Scientist: The target is an archaeal DUF4258 domain-containing protein, with this sequence: MEIIYDSHASGRLAERADQLGISIDDALGRVKETLLLGNVSKSKRSRRNLVYCKYFHDNTSFFVVCKRRGRRILIKTVIIKEGRE

The starting antibody Fv is: VH: DVQLQESGPSLVKPSQTLSLTCSVTGDSVSSDPWSWIRKFPGNRLEYMGFVNPEGRKNYNPSLKSRISITRDTSKNQYYLDLNSVTTEDTATYYCANLDYYYWGQGTLVTVSA VL: DIVLTQSPATLSVTPGNSVSLSCRASQSVWNGLHWYQQKSHESPRLLIKYASVRLSGIPSRFSGSGSGTDFTLSINSVETEDFGMYFCQQLGLDTITFGGGTKLEIK

The predicted pose of the binder on its target:
Amino acid sequence: MEIIYDSHASGRLAERADQLGISIDDALGRVKETLLLGNVSKSKRSRRNLVYCKYFHDNTSFFVVCKRRGRRILIKTVIIKEGRE
Amino acid sequence: DVQLQESGPSLVKPSQTLSLTCSVTGDSVSSDPWSWIRKFPGNRLEYMGFVNPEGRKNYNPSLKSRISITRDTSKNQYYLDLNSVTTEDTATYYCANLDYYYWGQGTLVTVSA
Amino acid sequence: DIVLTQSPATLSVTPGNSVSLSCRASQSVWNGLHWYQQKSHESPRLLIKYASVRLSGIPSRFSGSGSGTDFTLSINSVETEDFGMYFCQQLGLDTITFGGGTKLEIK
Repeated sequence: MEIIYDSHASGRLAERADQLGISIDDALGRVKETLLLGNVSKSKRSRRNLVYCKYFHDNTSFFVVCKRRGRRILIKTVIIKEGRE
Repeated sequence: DVQLQESGPSLVKPSQTLSLTCSVTGDSVSSDPWSWIRKFPGNRLEYMGFVNPEGRKNYNPSLKSRISITRDTSKNQYYLDLNSVTTEDTATYYCANLDYYYWGQGTLVTVSA
Repeated sequence: DIVLTQSPATLSVTPGNSVSLSCRASQSVWNGLHWYQQKSHESPRLLIKYASVRLSGIPSRFSGSGSGTDFTLSINSVETEDFGMYFCQQLGLDTITFGGGTKLEIK
């Protein structure tokens, strides 16, 4: 299984995680955990994109917008919100 | 603070269904994914499955169709049912949240004739 | 199936000395590896997540390293409260499995 970030997605993830006090290693791990254990739905904006969502005990939610192609997952964006949902 | 407490029988006969309850305080069972893990004699740990807030379930393939994990939000509890048990199902059973940050104390279930 | 092999099975150490515990995965799990401590008569306690991220409240003498298939939990200056079982757990995209454990005991 290969996880690939869109050209600026990892940089934007690092910036948002830093704002919330989450290290980049922690944030990258949570993206993978969200892909494994999170709820999945199709994106409202593009039905070819999937949205994985998982809540974490430090009161943050990760939304991983991605495109799946075989054993490869392209991360389009990661949204981190405080609170559930 | 979140606390988890397992309850259920300590002795189950082979071929019966093992049924356990996890009581959760300090958080809602409808708000987090909750899981069951067991520890065999000899200290081997095995993930059993989880249920998430939307009702999605994930089960360890080794338990095949024997396992069911359900919840009751009005009681703030979730449950393990393991069908057709054998002596190989003797273990300490833990409930835990899916981050594995909170664990129950564990309950030993012996499967014996 | 991803198998986690922990070594050594038992590690004897004098308090104050440092130790390293090994966990090897049969195929790459990237950084999806967690470390747990379980003392006698207690539930497992998560120490390190995602190979290297120490949880809040875990003493700084615990650290994790590695990626892919080879992972290490290091304990600098072991204290008497550290003796017990240590388990690794992988979080692959398909499965969740645990290693067989390393017993850390007093020399």

Colleague: All structures and binding outcomes here are computed, not measured.

Scientist: Numbering sequentially along the heavy chain (HC) and light chain (LC), the first step swaps LC Y to N at position 50 and L to E at 93. Where does that stand against the start?

Colleague: Far behind in predicted binding, with no reliable pose. LC Y50 lay against target D26, G29 and R30 and hydrogen-bonded to E33, while LC L93 touched target M1 and K32. Both swaps give up nonpolar surface, and either could be responsible.

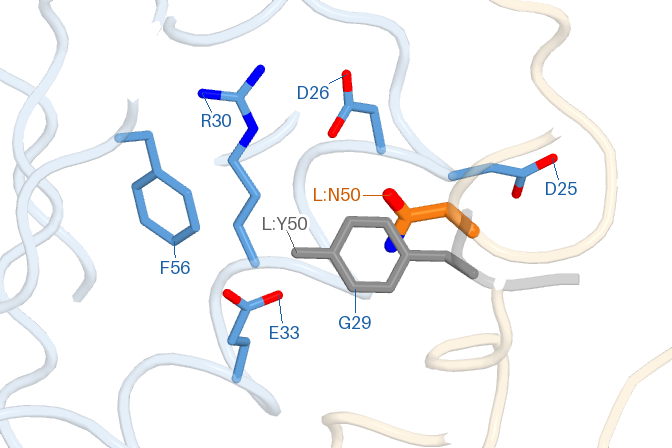
LC Y to N at 50, overlaid on the earlier pose near target D26, G29, R30 and E33, with the old side chain gray, the new orange and the target blue. Only one of the repeated predictions is pictured each time, with dashes for its possible hydrogen bonds; the discussion ignores those that don't recur across predictions.

Scientist: Is binding worse or better with HC L to I at 98 and LC L to E at 91?

Colleague: Far worse, the prediction says, and the placement is uncertain. HC L98 touched target L37; LC L91 touched target E33 and L36. A glutamate beside E33 plausibly brings repulsion.

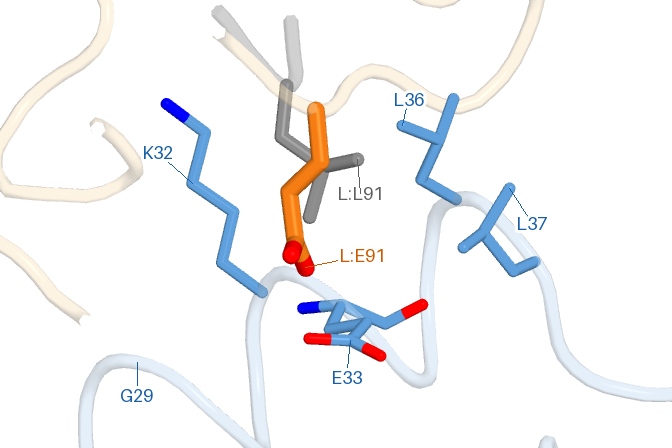
LC L to E at 91, overlaid on the earlier pose near target E33 and L36.

Scientist: Could HC F to R at 50 and N to D at 52 boost affinity?

Colleague: No, predicted affinity falls sharply, and no convincing complex forms. HC F50 covered target L37, and HC N52 hydrogen-bonded to target N39. Two new charges may be hard to bury beside that leucine.

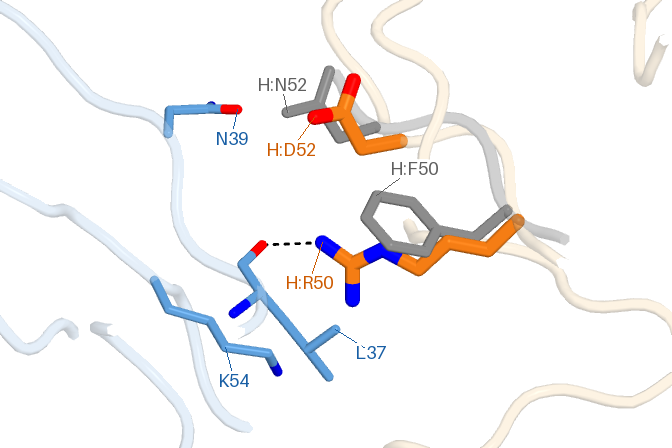
HC F to R at 50 and N to D at 52, with target L37, N39 and K54.

Scientist: Would HC N to E at 52 and LC G to W at 32 destabilise the complex?

Colleague: Yes, severely in the model, which settles on no pose. HC N52's bond to target N39 is at stake again. LC G32 only grazed target K32, but there may be no room there for tryptophan.

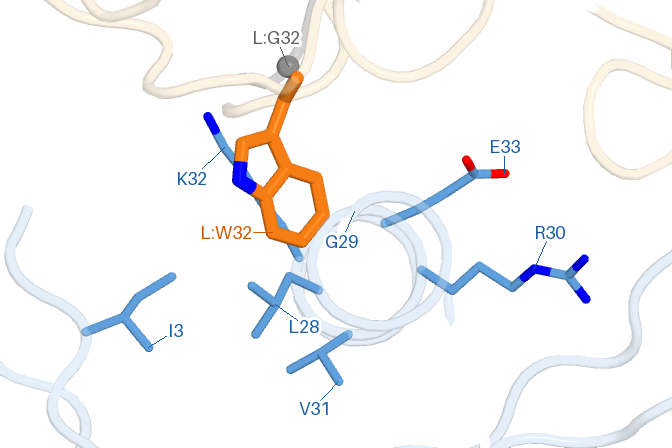
LC G to W at 32, overlaid on the earlier pose near target G29, K32 and E33.

Scientist: Where do HC N to H at 52 and R to S at 56 leave us?

Colleague: About level in predicted binding, so we keep the start. Their hydrogen bonds to target N39 and the G38 backbone disappear, as does one from HC D99 to target H57. Those bonds appear dispensable here.

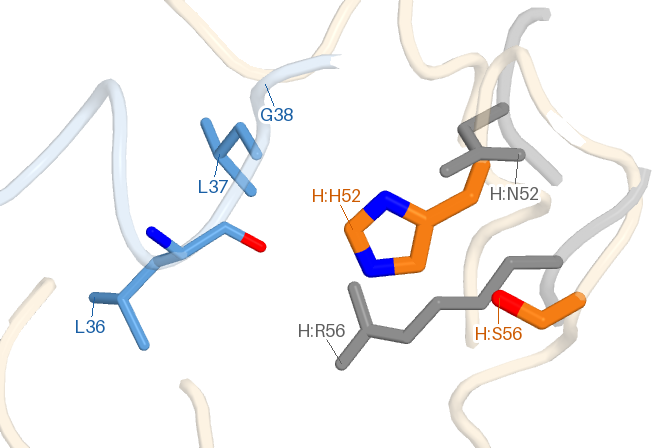
HC N to H at 52 and R to S at 56, with the old binder overlaid on the new pose near target L37 and G38.

Scientist: Worse or better with HC S to R at 31, HC P to T at 53 and LC D to E at 94?

Colleague: Better, as predicted, and this becomes the working design. HC T53 hydrogen-bonds to target N39 through backbone and side chain, neither of which proline could offer as a donor. LC E94 reaches target M1, and HC R56 gains a bond to the target L35 backbone. HC 31 loses its hold on target R84, and no swap earns the credit alone.

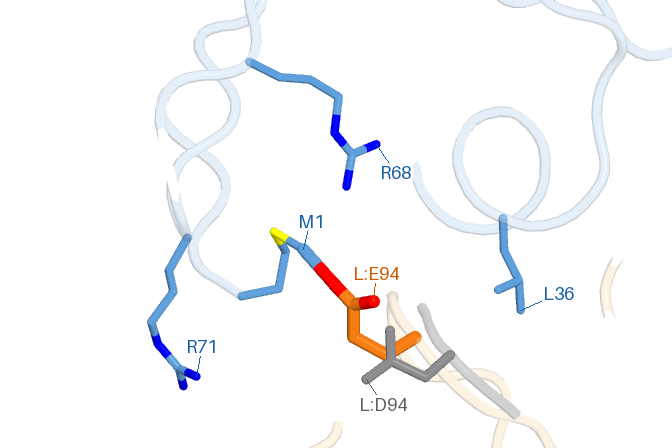
LC D to E at 94, with target M1, L36, R68 and R71.

Scientist: Could HC S to G at 30 and LC Y to R at 50 strengthen binding?

Colleague: No, predicted binding stays about level, so neither is kept. HC 30 makes no lasting contact either way. LC R50 forms salt bridges with target D26 and E33, but sits near target R30, and LC K49 loses its bridge to D26. The gains and costs may cancel.

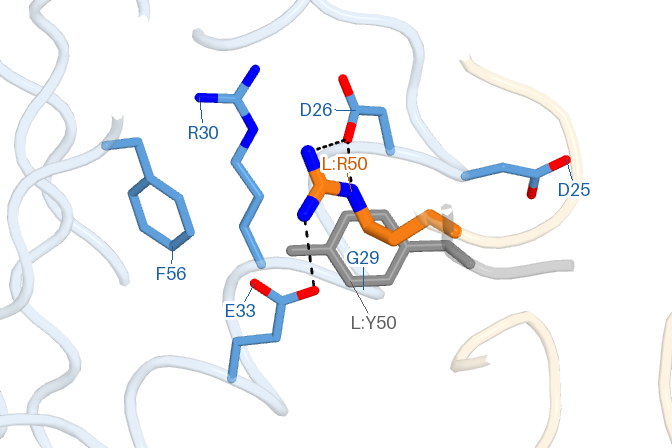
LC Y to R at 50, with target D26, G29, R30 and E33.

Scientist: Would HC F to Y at 50, LC V to D at 29 and LC V to Y at 53 destabilise the complex?

Colleague: Yes, greatly, and the prediction gives no trustworthy pose. HC F50 met target L37, LC V29 brushed target K32, and LC V53 rested on target D25 and D26. Crowding or a buried polar group could be at fault.

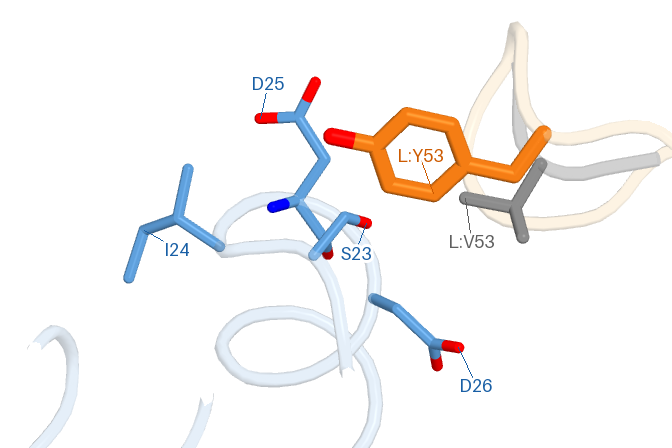
LC V to Y at 53, overlaid on the earlier pose near target D25 and D26.

Scientist: How do HC S to A at 28, F to L at 50 and Y to F at 101 compare with the working design?

Colleague: They fall behind in predicted binding. HC 28 loses its backbone bond to target R84, and HC 101 leaves target H57, though HC Y100 moves in. HC L50 still touches target L37, but HC L98 no longer does, suggesting a looser fit around that leucine.

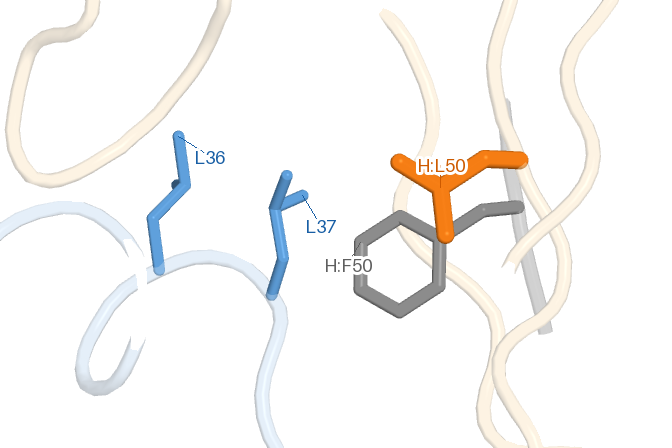
HC F to L at 50, with target L36 and L37.

Scientist: Worse or better with HC L to G at 98, LC W to G at 30 and LC L to V at 93?

Colleague: Neither, by prediction, so the working design stays. HC 98 nearly lets go of target L37, but HC P33 takes up contact there, perhaps compensating. LC 30 gives up its spread over target M1 to I3, while LC V93 still touches M1 and I3. The tryptophan seems expendable.

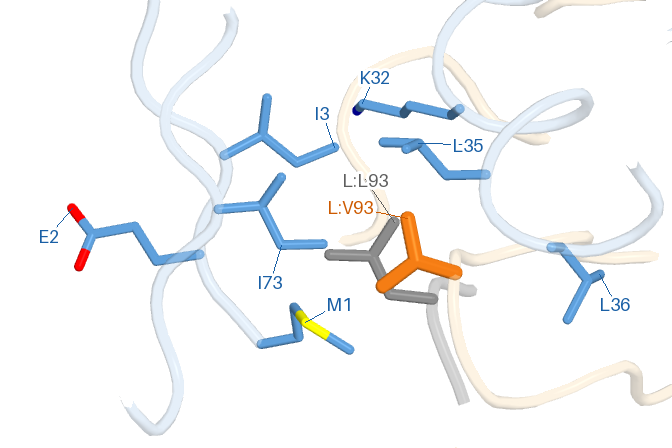
LC L to V at 93, with target M1, I3 and K32.

Scientist: Could HC S to P at 28, LC K to M at 49 and LC I to V at 96 raise affinity?

Colleague: No, expected affinity drops steeply, with no dependable pose. Proline could disturb the backbone that bonded to target R84, methionine cannot keep the salt bridge to target D26, and valine has less reach toward target L36. Their effects can't be separated.

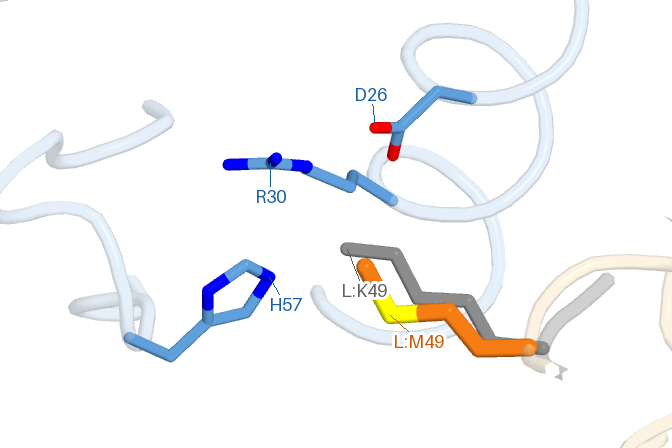
LC K to M at 49, with target D26, R30 and H57.

Scientist: Would HC V to T at 29 and LC G to K at 32 destabilise the complex?

Colleague: Yes, heavily in the model, leaving the pose unresolved. Neither position had a stable target contact, so contacts don't explain it. Both large replacements for LC G32 accompany steep losses, hinting that space is tight.

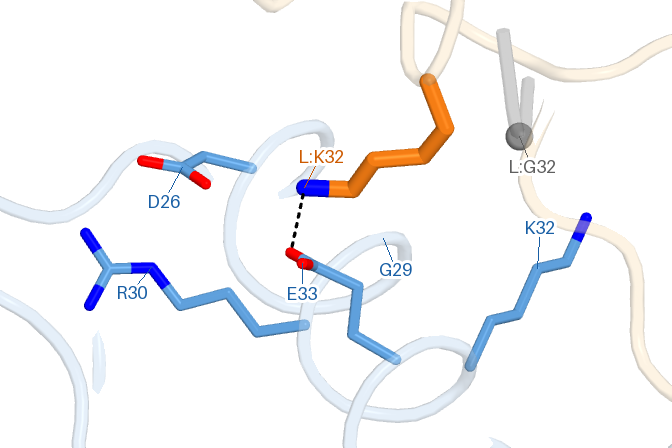
LC G to K at 32, with target G29, R30, K32 and E33.

Scientist: Where do LC W to D at 30 and L to F at 91 stand?

Colleague: Ahead in predicted binding, and both are carried forward. LC D30 trades tryptophan's broad packing for a salt bridge with target K32. LC F91 covers target K32, E33 and L36, where leucine was touching only E33. Charge pairing and fuller packing apparently outweigh lost contacts at target N39 and H57.

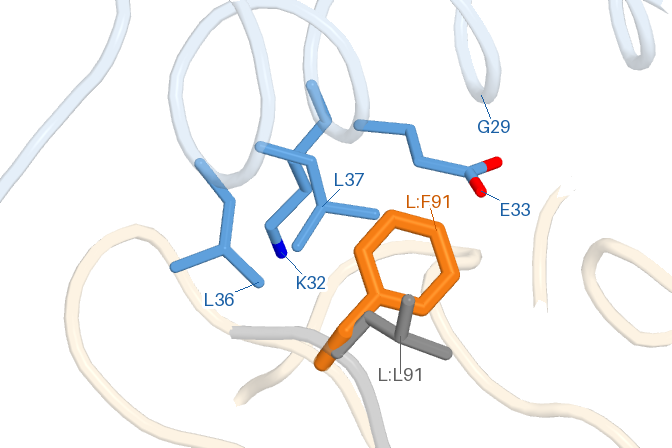
LC L to F at 91, with target K32, E33 and L36.

Scientist: Worse or better with HC E to D at 54 and LC L to V at 93?

Colleague: Better, according to the model, and both join the working design. LC V93 drops target K32 but keeps M1, I3, L35 and I73. HC D54 eases off target N39, and HC N52 loses its bond there. Meanwhile HC P33 gains target L37 and HC F50 gains L36, so shorter side chains may let the hydrophobic surfaces settle together.

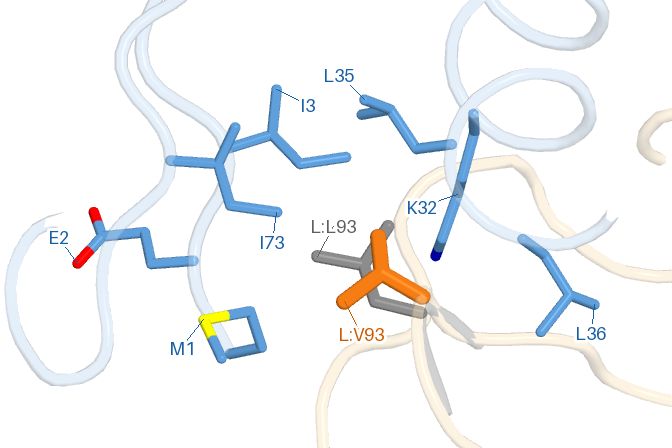
LC L to V at 93, with target M1, I3, L35 and I73.

Scientist: Could HC D to N at 27 and P to V at 33 boost binding?

Colleague: Yes, predicted binding improves, and both are kept. HC 27 goes from no firm contact to skimming target H57, and HC V33 touches target L37 as proline did. Elsewhere, HC N52 regains its bond to target N39 and HC Y101 bonds to target E33, so the benefit may be indirect.

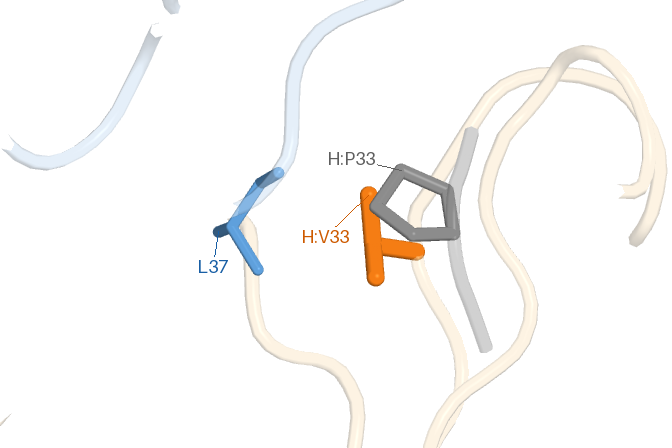
HC P to V at 33, with target L37.

Scientist: Would HC L to E at 98 and LC S to M at 52 destabilise the complex?

Colleague: Yes, the computed loss is large. HC E98 still touches target L37, placing a charge against a hydrophobic side chain. HC D99 now sits near the like-charged target E33, which loses its bond to HC Y101. LC M52 merely rests on target D25, where serine hydrogen-bonded.

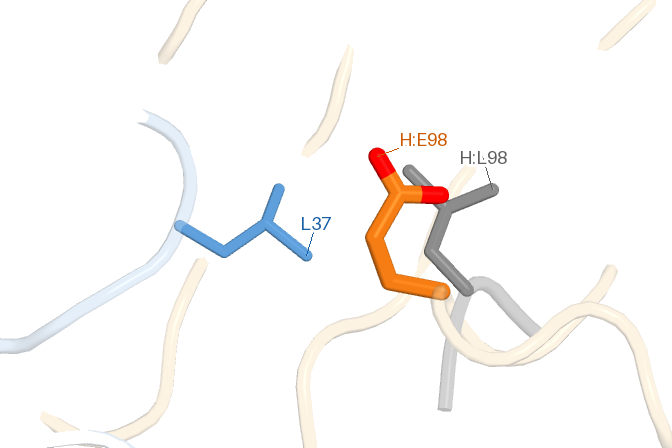
HC L to E at 98, with target L37.

Scientist: Which design comes out best overall?

Colleague: The working design completed by the swaps at HC 27 and 33, predicted to bind far better than the start: VH: DVQLQESGPSLVKPSQTLSLTCSVTGNSVSRDVWSWIRKFPGNRLEYMGFVNTDGRKNYNPSLKSRISITRDTSKNQYYLDLNSVTTEDTATYYCANLDYYYWGQGTLVTVSA VL: DIVLTQSPATLSVTPGNSVSLSCRASQSVDNGLHWYQQKSHESPRLLIKYASVRLSGIPSRFSGSGSGTDFTLSINSVETEDFGMYFCQQFGVETITFGGGTKLEIK

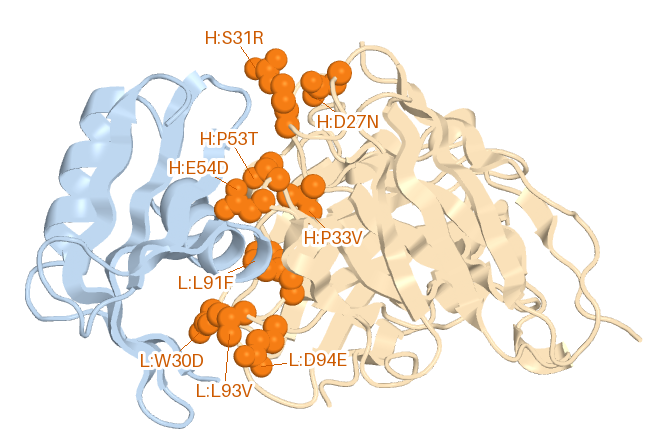
The whole final complex, with the target pale blue, the binder pale orange and side chains changed from the start as orange spheres.

Scientist: What does this target want from a binder?

Colleague: The predictions favor hydrophobic cover for target L36 and L37, from HC V33, F50 and L98 and LC F91 and I96, with a compact LC V93 against target M1, I3, L35 and I73.

Around that, they favor hydrogen-bonding side chains at HC 52 to 54 for target N39 and at LC 52 for target D25, and tyrosines at LC 50 and HC 101 for target E33, though arginine is tolerated at LC 50. Acids at LC 30, LC 94 and HC 99 pair with target K32, R68 and K54, respectively.

They argue against charges beside the two target leucines, extra acids near target E33, bulk at LC 32 and replacing HC F50. Since swaps always come in groups, each preference remains an inference.